# Mutating a minibinder against a viral peptidase

The target is a peptidase from a viral metagenome, possibly one domain of it: MKTKKQILNKKVTEAFVKKNTWFSGTTRMNLGWGNGYVVIPKGHKLHGKSYDEIHNLIPSLRVNGGLTFSKDANNLDWDELPENSKDGWVVGFDTVRYGDTFERWSKENVIAEAEKLKKQLEKYV

The starting design is a 90-residue minibinder: MSEKEKKIEEGIKKLEKFAKKFIEGKGGNLSDSDIRKIVKKLEEFVKIAKPDEETQERIEKMFIRTVLKYSNISDEKMKKFVEEIEEAFE

Structure prediction before any mutation:
Amino acid sequence: MKTKKQILNKKVTEAFVKKNTWFSGTTRMNLGWGNGYVVIPKGHKLHGKSYDEIHNLIPSLRVNGGLTFSKDANNLDWDELPENSKDGWVVGFDTVRYGDTFERWSKENVIAEAEKLKKQLEKYV
Amino acid sequence: MSEKEKKIEEGIKKLEKFAKKFIEGKGGNLSDSDIRKIVKKLEEFVKIAKPDEETQERIEKMFIRTVLKYSNISDEKMKKFVEEIEEAFE
């Protein structure tokens, strides 16, 4: 039988990545493989906050270029969204900054950065 | 930084502000015509400013980031947007 703590711990933020399919493969412009995101569940203190508000609440938050995405998961039609994203809030960063490259921001490195973002958001209670 | 370089940087900031305001004025929902209008603005700026290749890449990336950040368009429409940027400078 699950404890109250175990039930609450299943409401965790989930990290995911999304390939830049609109730019991959043929252009001369060099970008990261894709962008990274975290789903913030409904009821979490950060749910519904803009990326500026989140940076104000967590001044130590570090992610590539800062957060550039903050939207209601229900408004996104993304296959990459985790199954438990309904009513969630999605925040994220991009790899389209000047100086971002596919070599620097491989799929693996974007995943690692998204997981780093997830851990920082989970610490905020 | 030279006076030419300073003028280009000021123009880039104005272009970014234009794109942001334009997208926000549409509620983030860009039609194909809207996409053509913002790409045309970028093309006109580049034709006048004549930035070097490195600076032009930076401007194009800034435009893409602005659309990513402030619009709600689909990946398919985003692909069209990127393709129009590429065609504008062929």

The site is mostly loops. The target offers hydrophobic side chains at W22, F23, M29, L31, V96 and Y98, and charged ones at K18, R28, K71, D94 and R97. The binder meets them with helices 3 and 4 and the loop between.

All structures and binding outcomes here are computed, not measured. Each trial mutates the best binder so far, called the parent, and is compared with it.

## 1. R65->M

R65, on helix 3, lies against the target's D94, V96 and R97 and forms a salt bridge with D94. With methionine, the modelled interface deteriorates. M65 touches only V96, so losing the charge pair probably matters.

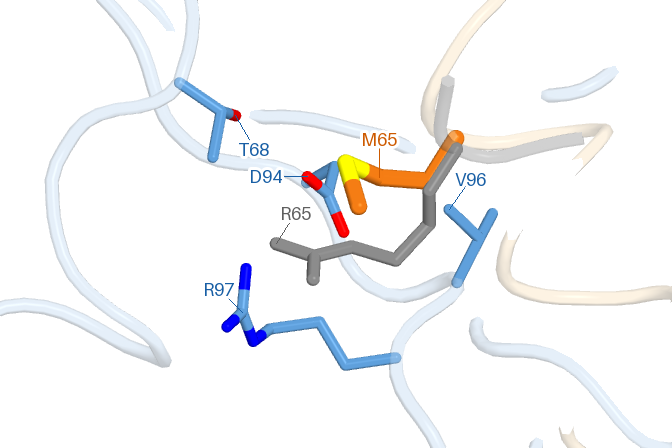
R65->M beside the target's D94, V96 and R97, with the old side chain gray, the new one orange and target residues blue. Only one of the repeated predictions is pictured each time, with dashes for its possible hydrogen bonds; the discussion ignores those that don't recur across predictions.

## 2. R58->M

R58, also on helix 3, rests against the target's Y98. The modelled interface holds steady, and the parent stays. Methionine keeps the contact, suggesting that the ring needs a long side chain nearby more than a charge.

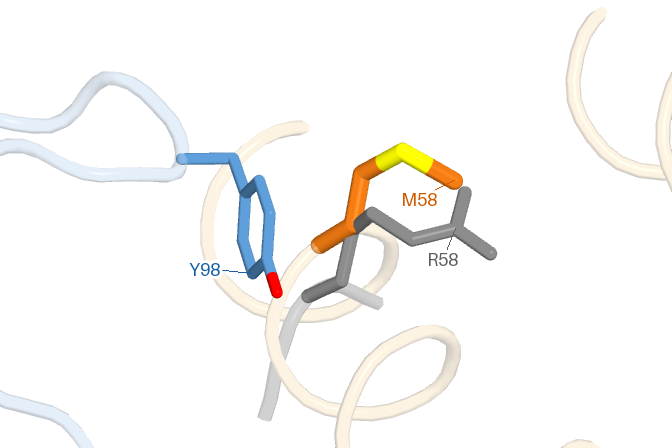
R58->M beside the target's Y98.

## 3. Y70->W

Y70, at the end of helix 3, grazes the target's Y51. Tryptophan leaves the modelled interface about the same and is not kept. The binder's E86 gains contact with the target's M29, but the larger ring itself only skims Y51 and K71.

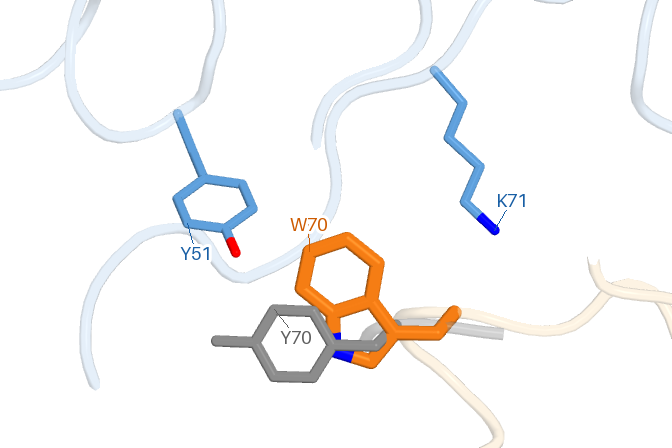
Y70->W near the target's Y51 and K71.

## 4. E60->M + K61->S + I64->Y + R65->E

On helix 3, E60 brushes the target's R28 and M29, while K61 touches M29 and L31 and hydrogen-bonds to the N30 and D100 backbone. I64 sits against the target's W22, M29 and V96, and R65 pairs with D94.

The modelled interface deteriorates. On the target, M60 meets M29, S61 touches only Y98, Y64 shifts toward F23 and L31, and E65 pairs with R97. The binder's V82 also leaves W22 and F23. The lost lysine and arginine bonds are plausible causes, though neither is isolated.

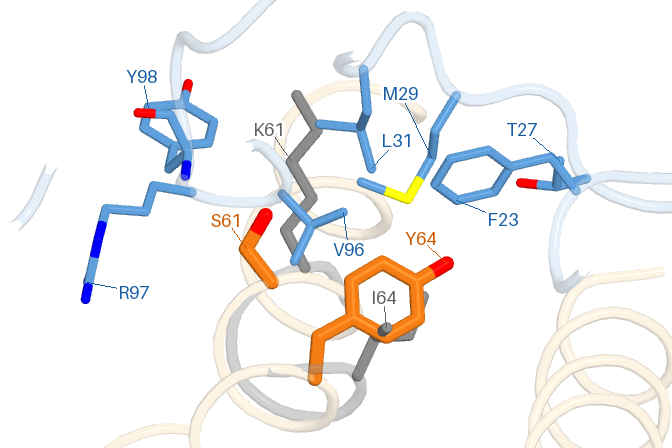
K61->S and I64->Y among the target's F23, M29, L31, V96 and Y98.

## 5. E57->R + R65->L + Y70->F + M78->F

E57 skims the target's M29 and N30, R65 pairs with D94, and Y70 grazes Y51. M78, on helix 4, leans on the target's W22. Here the modelled interface deteriorates sharply, leaving no reliable placement for the binder. Leucine cannot form the salt bridge, but any of the other mutations may contribute.

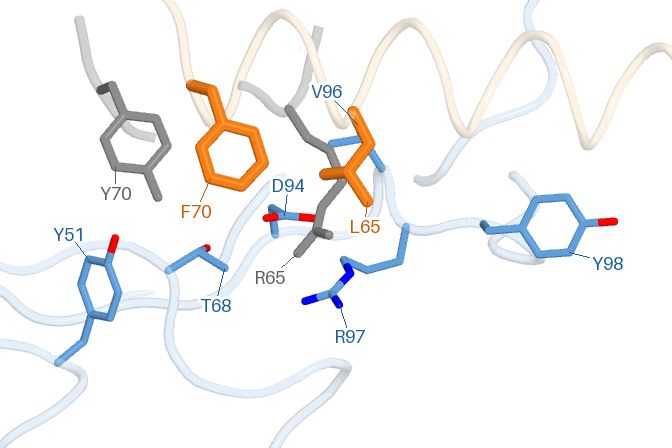
R65->L and Y70->F near the target's Y51, T68, D94, V96 and R97.

## 6. D75->M

D75, early in helix 4, forms a salt bridge with the target's K18. The modelled interface deteriorates, and the binder's position becomes uncertain. Neutral methionine cannot replace the charge pair, which likely helps anchor this end of the helix.

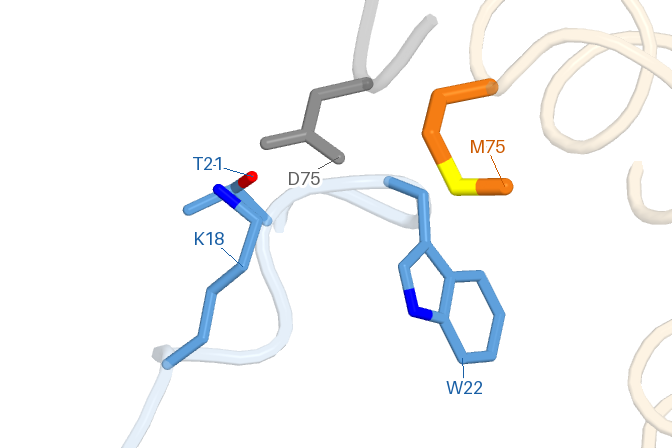
D75->M near the target's K18, T21 and W22.

## 7. R58->K

Lysine replaces the arginine resting against the target's Y98. The modelled interface is essentially unchanged, so the starting design remains the parent. K58 keeps the contact, again suggesting tolerance for long side chains. Elsewhere, D75 gains a hydrogen bond to the target's T21, and K61 slips off the target's L31.

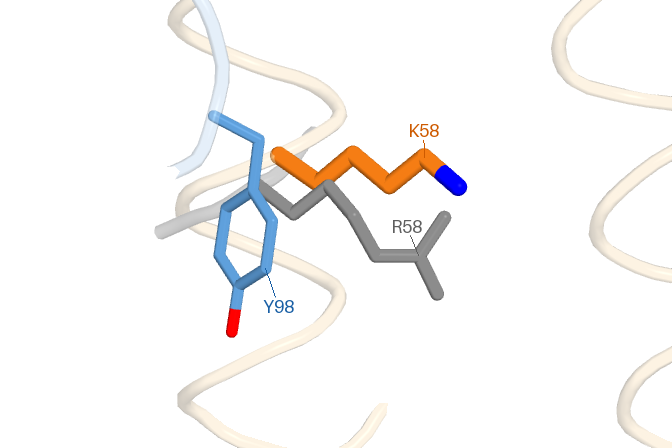
R58->K beside the target's Y98.

## 8. E86->L

E86, late in helix 4, touches the target's T27. The modelled interface improves, and this design becomes the parent. L86 settles against the target's T26 instead. Leucine may suit this loop because it can cover a threonine's methyl group without the cost of partly burying a charge.

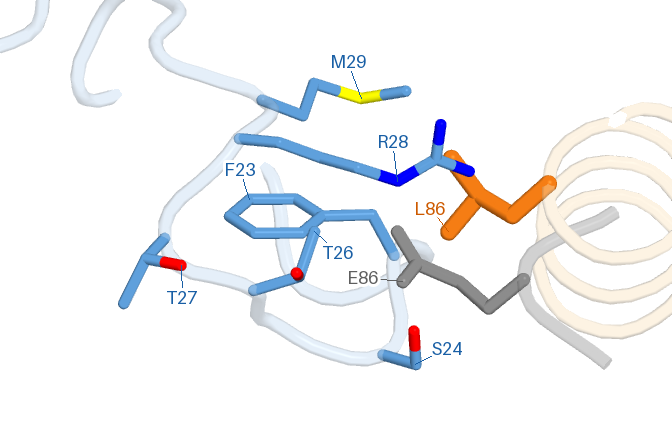
E86->L beside the target's T26, T27, R28 and M29.

## 9. R65->Y

R65 still pairs with the target's D94 and touches V96 and R97. Tyrosine makes the modelled interface deteriorate. Y65 contacts the target's T68, D94 and R97 and hydrogen-bonds to R97, but the salt bridge is gone, and the binder's K61 loses V96 and the R97 backbone. As with methionine, neutral contacts seem a poor substitute for the charge.

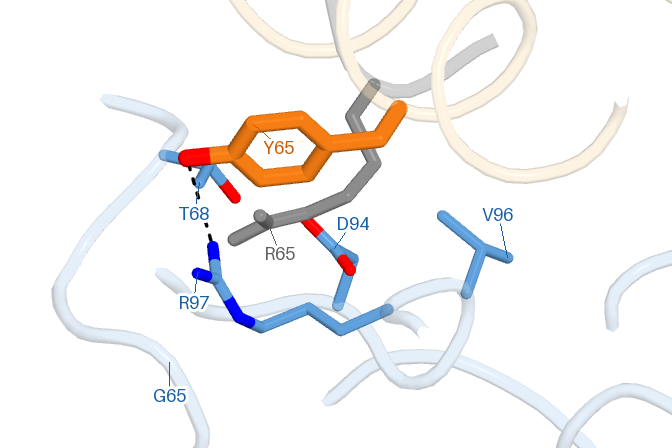
R65->Y among the target's T68, D94, V96 and R97.

## 10. E57->D + R65->T + K79->M + E83->A

In this parent, E57 touches the target's Y98 and R65 pairs with D94. On helix 4, K79 lies along the target's W22, while E83 has no lasting partner. A large deterioration of the modelled interface follows, with no dependable binding position. Short, neutral T65 is a natural suspect, though its effect cannot be separated from the others.

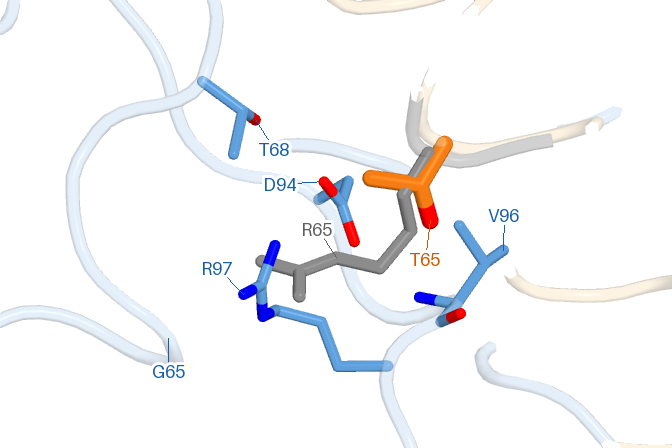
R65->T near the target's T68, D94, V96 and R97.

## 11. E60->K + F89->R

E60 now forms a salt bridge with the target's R28 and touches M29. F89, at the end of helix 4, just brushes that same arginine. The modelled interface deteriorates severely, and the binder cannot be placed with confidence. Both mutations put positive charge near R28, so repulsion is plausible. Removing phenylalanine could also disturb the binder's fold.

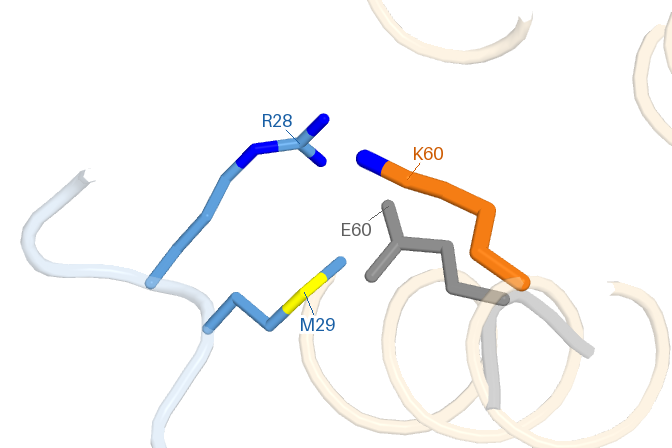
E60->K, laid onto the parent's pose, near the target's R28 and M29.

## 12. R58->L + K61->W + Y70->I + K79->M

R58 rests on the target's Y98, Y70 grazes Y51, and K79 lies along W22. K61 touches the target's V96 and hydrogen-bonds to the backbone of N30, R97 and D100. The modelled interface deteriorates greatly, with no trustworthy arrangement left to inspect. Bulky tryptophan is unlikely to reproduce lysine's backbone bonds, although the other mutations may share the blame.

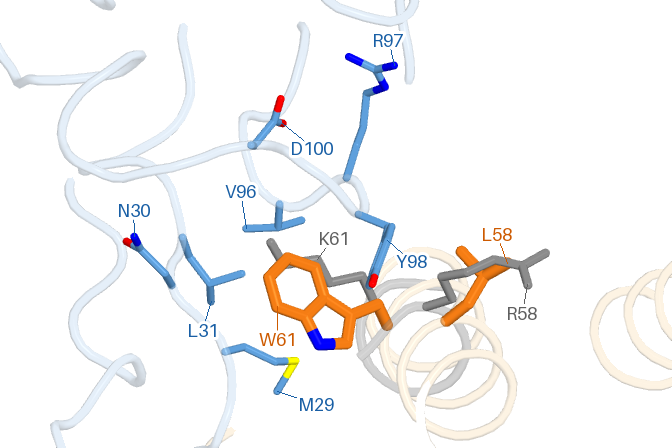
K61->W and R58->L near the target's N30, V96, R97, Y98 and D100.

## 13. E60->M + I73->A

E60 pairs with the target's R28 and touches M29. I73, in the loop after helix 3, makes no consistent contact with the target. The modelled interface improves, and both mutations pass into the new parent.

M60 lies against the target's R28 and M29, while A73 still has no partner. The binder's Q56 gains a hydrogen bond to R28, and D75 gains one to the target's T21. Nonpolar contact along arginine's stem may compensate for the lost salt bridge. Still, E60->M also appeared in trial 4, and it is never tested alone.

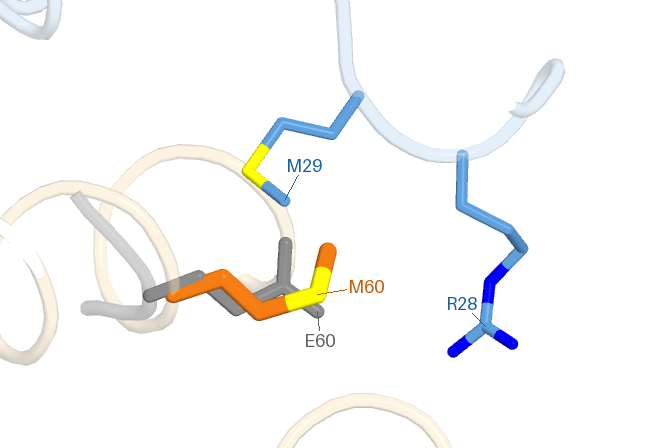
E60->M beside the target's R28 and M29.

## 14. Q56->Y + K61->Y + Y70->R + N72->E

Q56 hydrogen-bonds to the target's R28, K61 bonds to the N30, R97 and D100 backbone, and Y70 grazes Y51. N72, in the binder's loop, hydrogen-bonds to the target's K71.

The modelled interface deteriorates sharply. Y61 spreads across the target's M29, L31, V96, R97 and Y98 but keeps only the N30 bond. Y56 loses R28, E72 merely skims K71, and R70 remains marginal. The binder's E57 and M60 lose contacts too. Broader coverage apparently cannot offset so much lost hydrogen bonding.

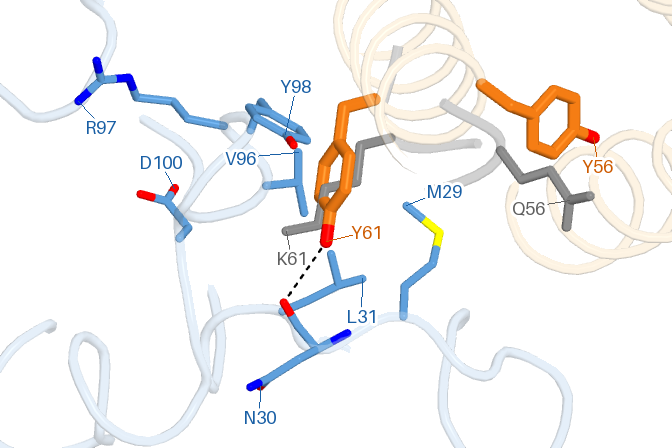
K61->Y and Q56->Y, shown with the target's M29, N30, L31, V96, R97 and Y98.

## 15. K37->L

K37 sits on helix 2, away from the target. The modelled interface hardly changes, and the parent stays. Leucine makes no contact either, which probably explains the indifference.

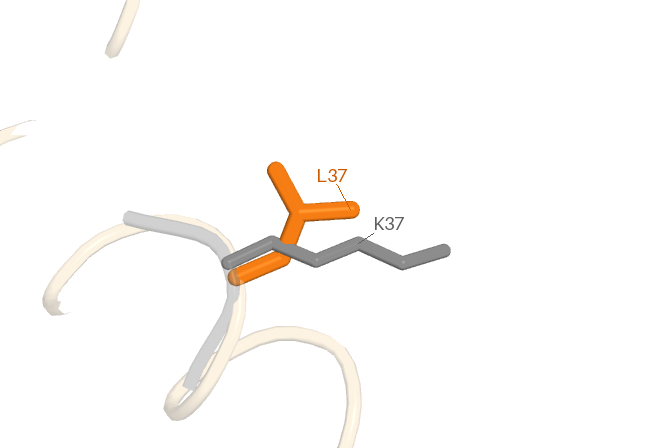
K37->L, with no target residue close enough to draw.

## 16. E54->K + K69->V + N72->H + E90->Q

On helix 3, E54 hydrogen-bonds to the target's Y98, and K69 lies against Y51 and T68. N72 bonds to the target's K71, and the terminal E90 brushes R28.

This time the modelled interface deteriorates. V69 and H72 keep their partners, but K54 only grazes Y98 and Q90 leaves R28. Removing negative charge near the target's arginines might contribute, though the contacts do not settle the cause.

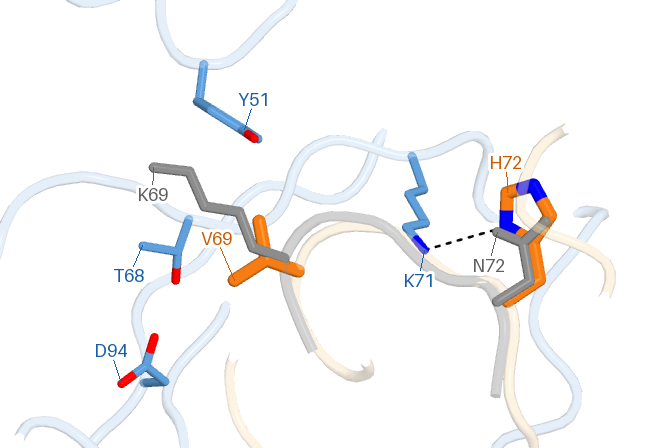
K69->V and N72->H near the target's Y51, T68, K71 and D94.

## 17. K17->E + E24->L + E54->D + T66->G

K17 and E24 on helix 1, and T66 on helix 3, have no regular contact with the target. E54 hydrogen-bonds to the target's Y98. The modelled interface improves, and all four mutations are kept. D54 only skims Y98 and the others gain no partners, so the contacts do not explain the gain. The Y98 hydrogen bond does appear dispensable.

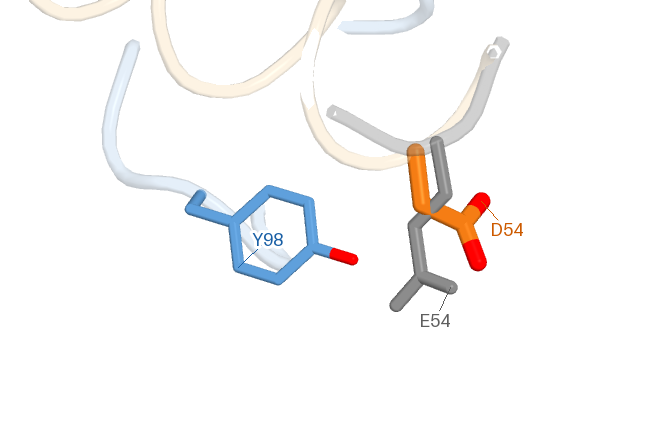
E54->D beside the target's Y98.

## What this target wants

The best design carries the mutations from trials 8, 13 and 17. Its modelled interface is greatly improved over the start and is predicted with confidence.

Its sequence is: MSEKEKKIEEGIKKLEEFAKKFILGKGGNLSDSDIRKIVKKLEEFVKIAKPDEDTQERIMKMFIRGVLKYSNASDEKMKKFVEEILEAFE

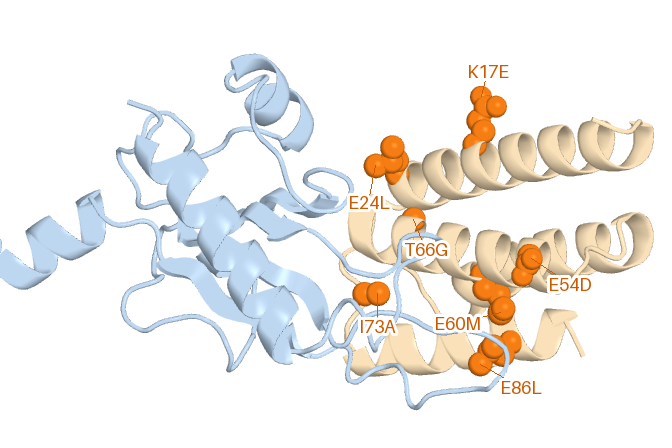
The final complex, with the target pale blue, the binder pale orange and side chains that differ from the start as orange spheres.

The predictions favor charged anchors: binder R65 against the target's D94, and binder D75 against K18. They also favor keeping K61, which reaches the target's N30, R97 and D100 backbone, although it was only ever replaced alongside other mutations.

Nonpolar contact supports these anchors. The binder's I64, L68, M78 and V82, with the stem of K79, surround the target's W22. Leucine at binder position 86 is favored against T26, and methionine at 60 appears to suit R28 and M29. Binder position 58 accepts arginine, lysine or methionine against Y98. At the edges, the binder's Q56 and E90 engage the target's R28, and N72 bonds to K71.

The predictions argue against removing the charge at binder position 65 or 75. More tentatively, they disfavor replacing K61 with a short or aromatic side chain, and adding positive charge near the target's R28.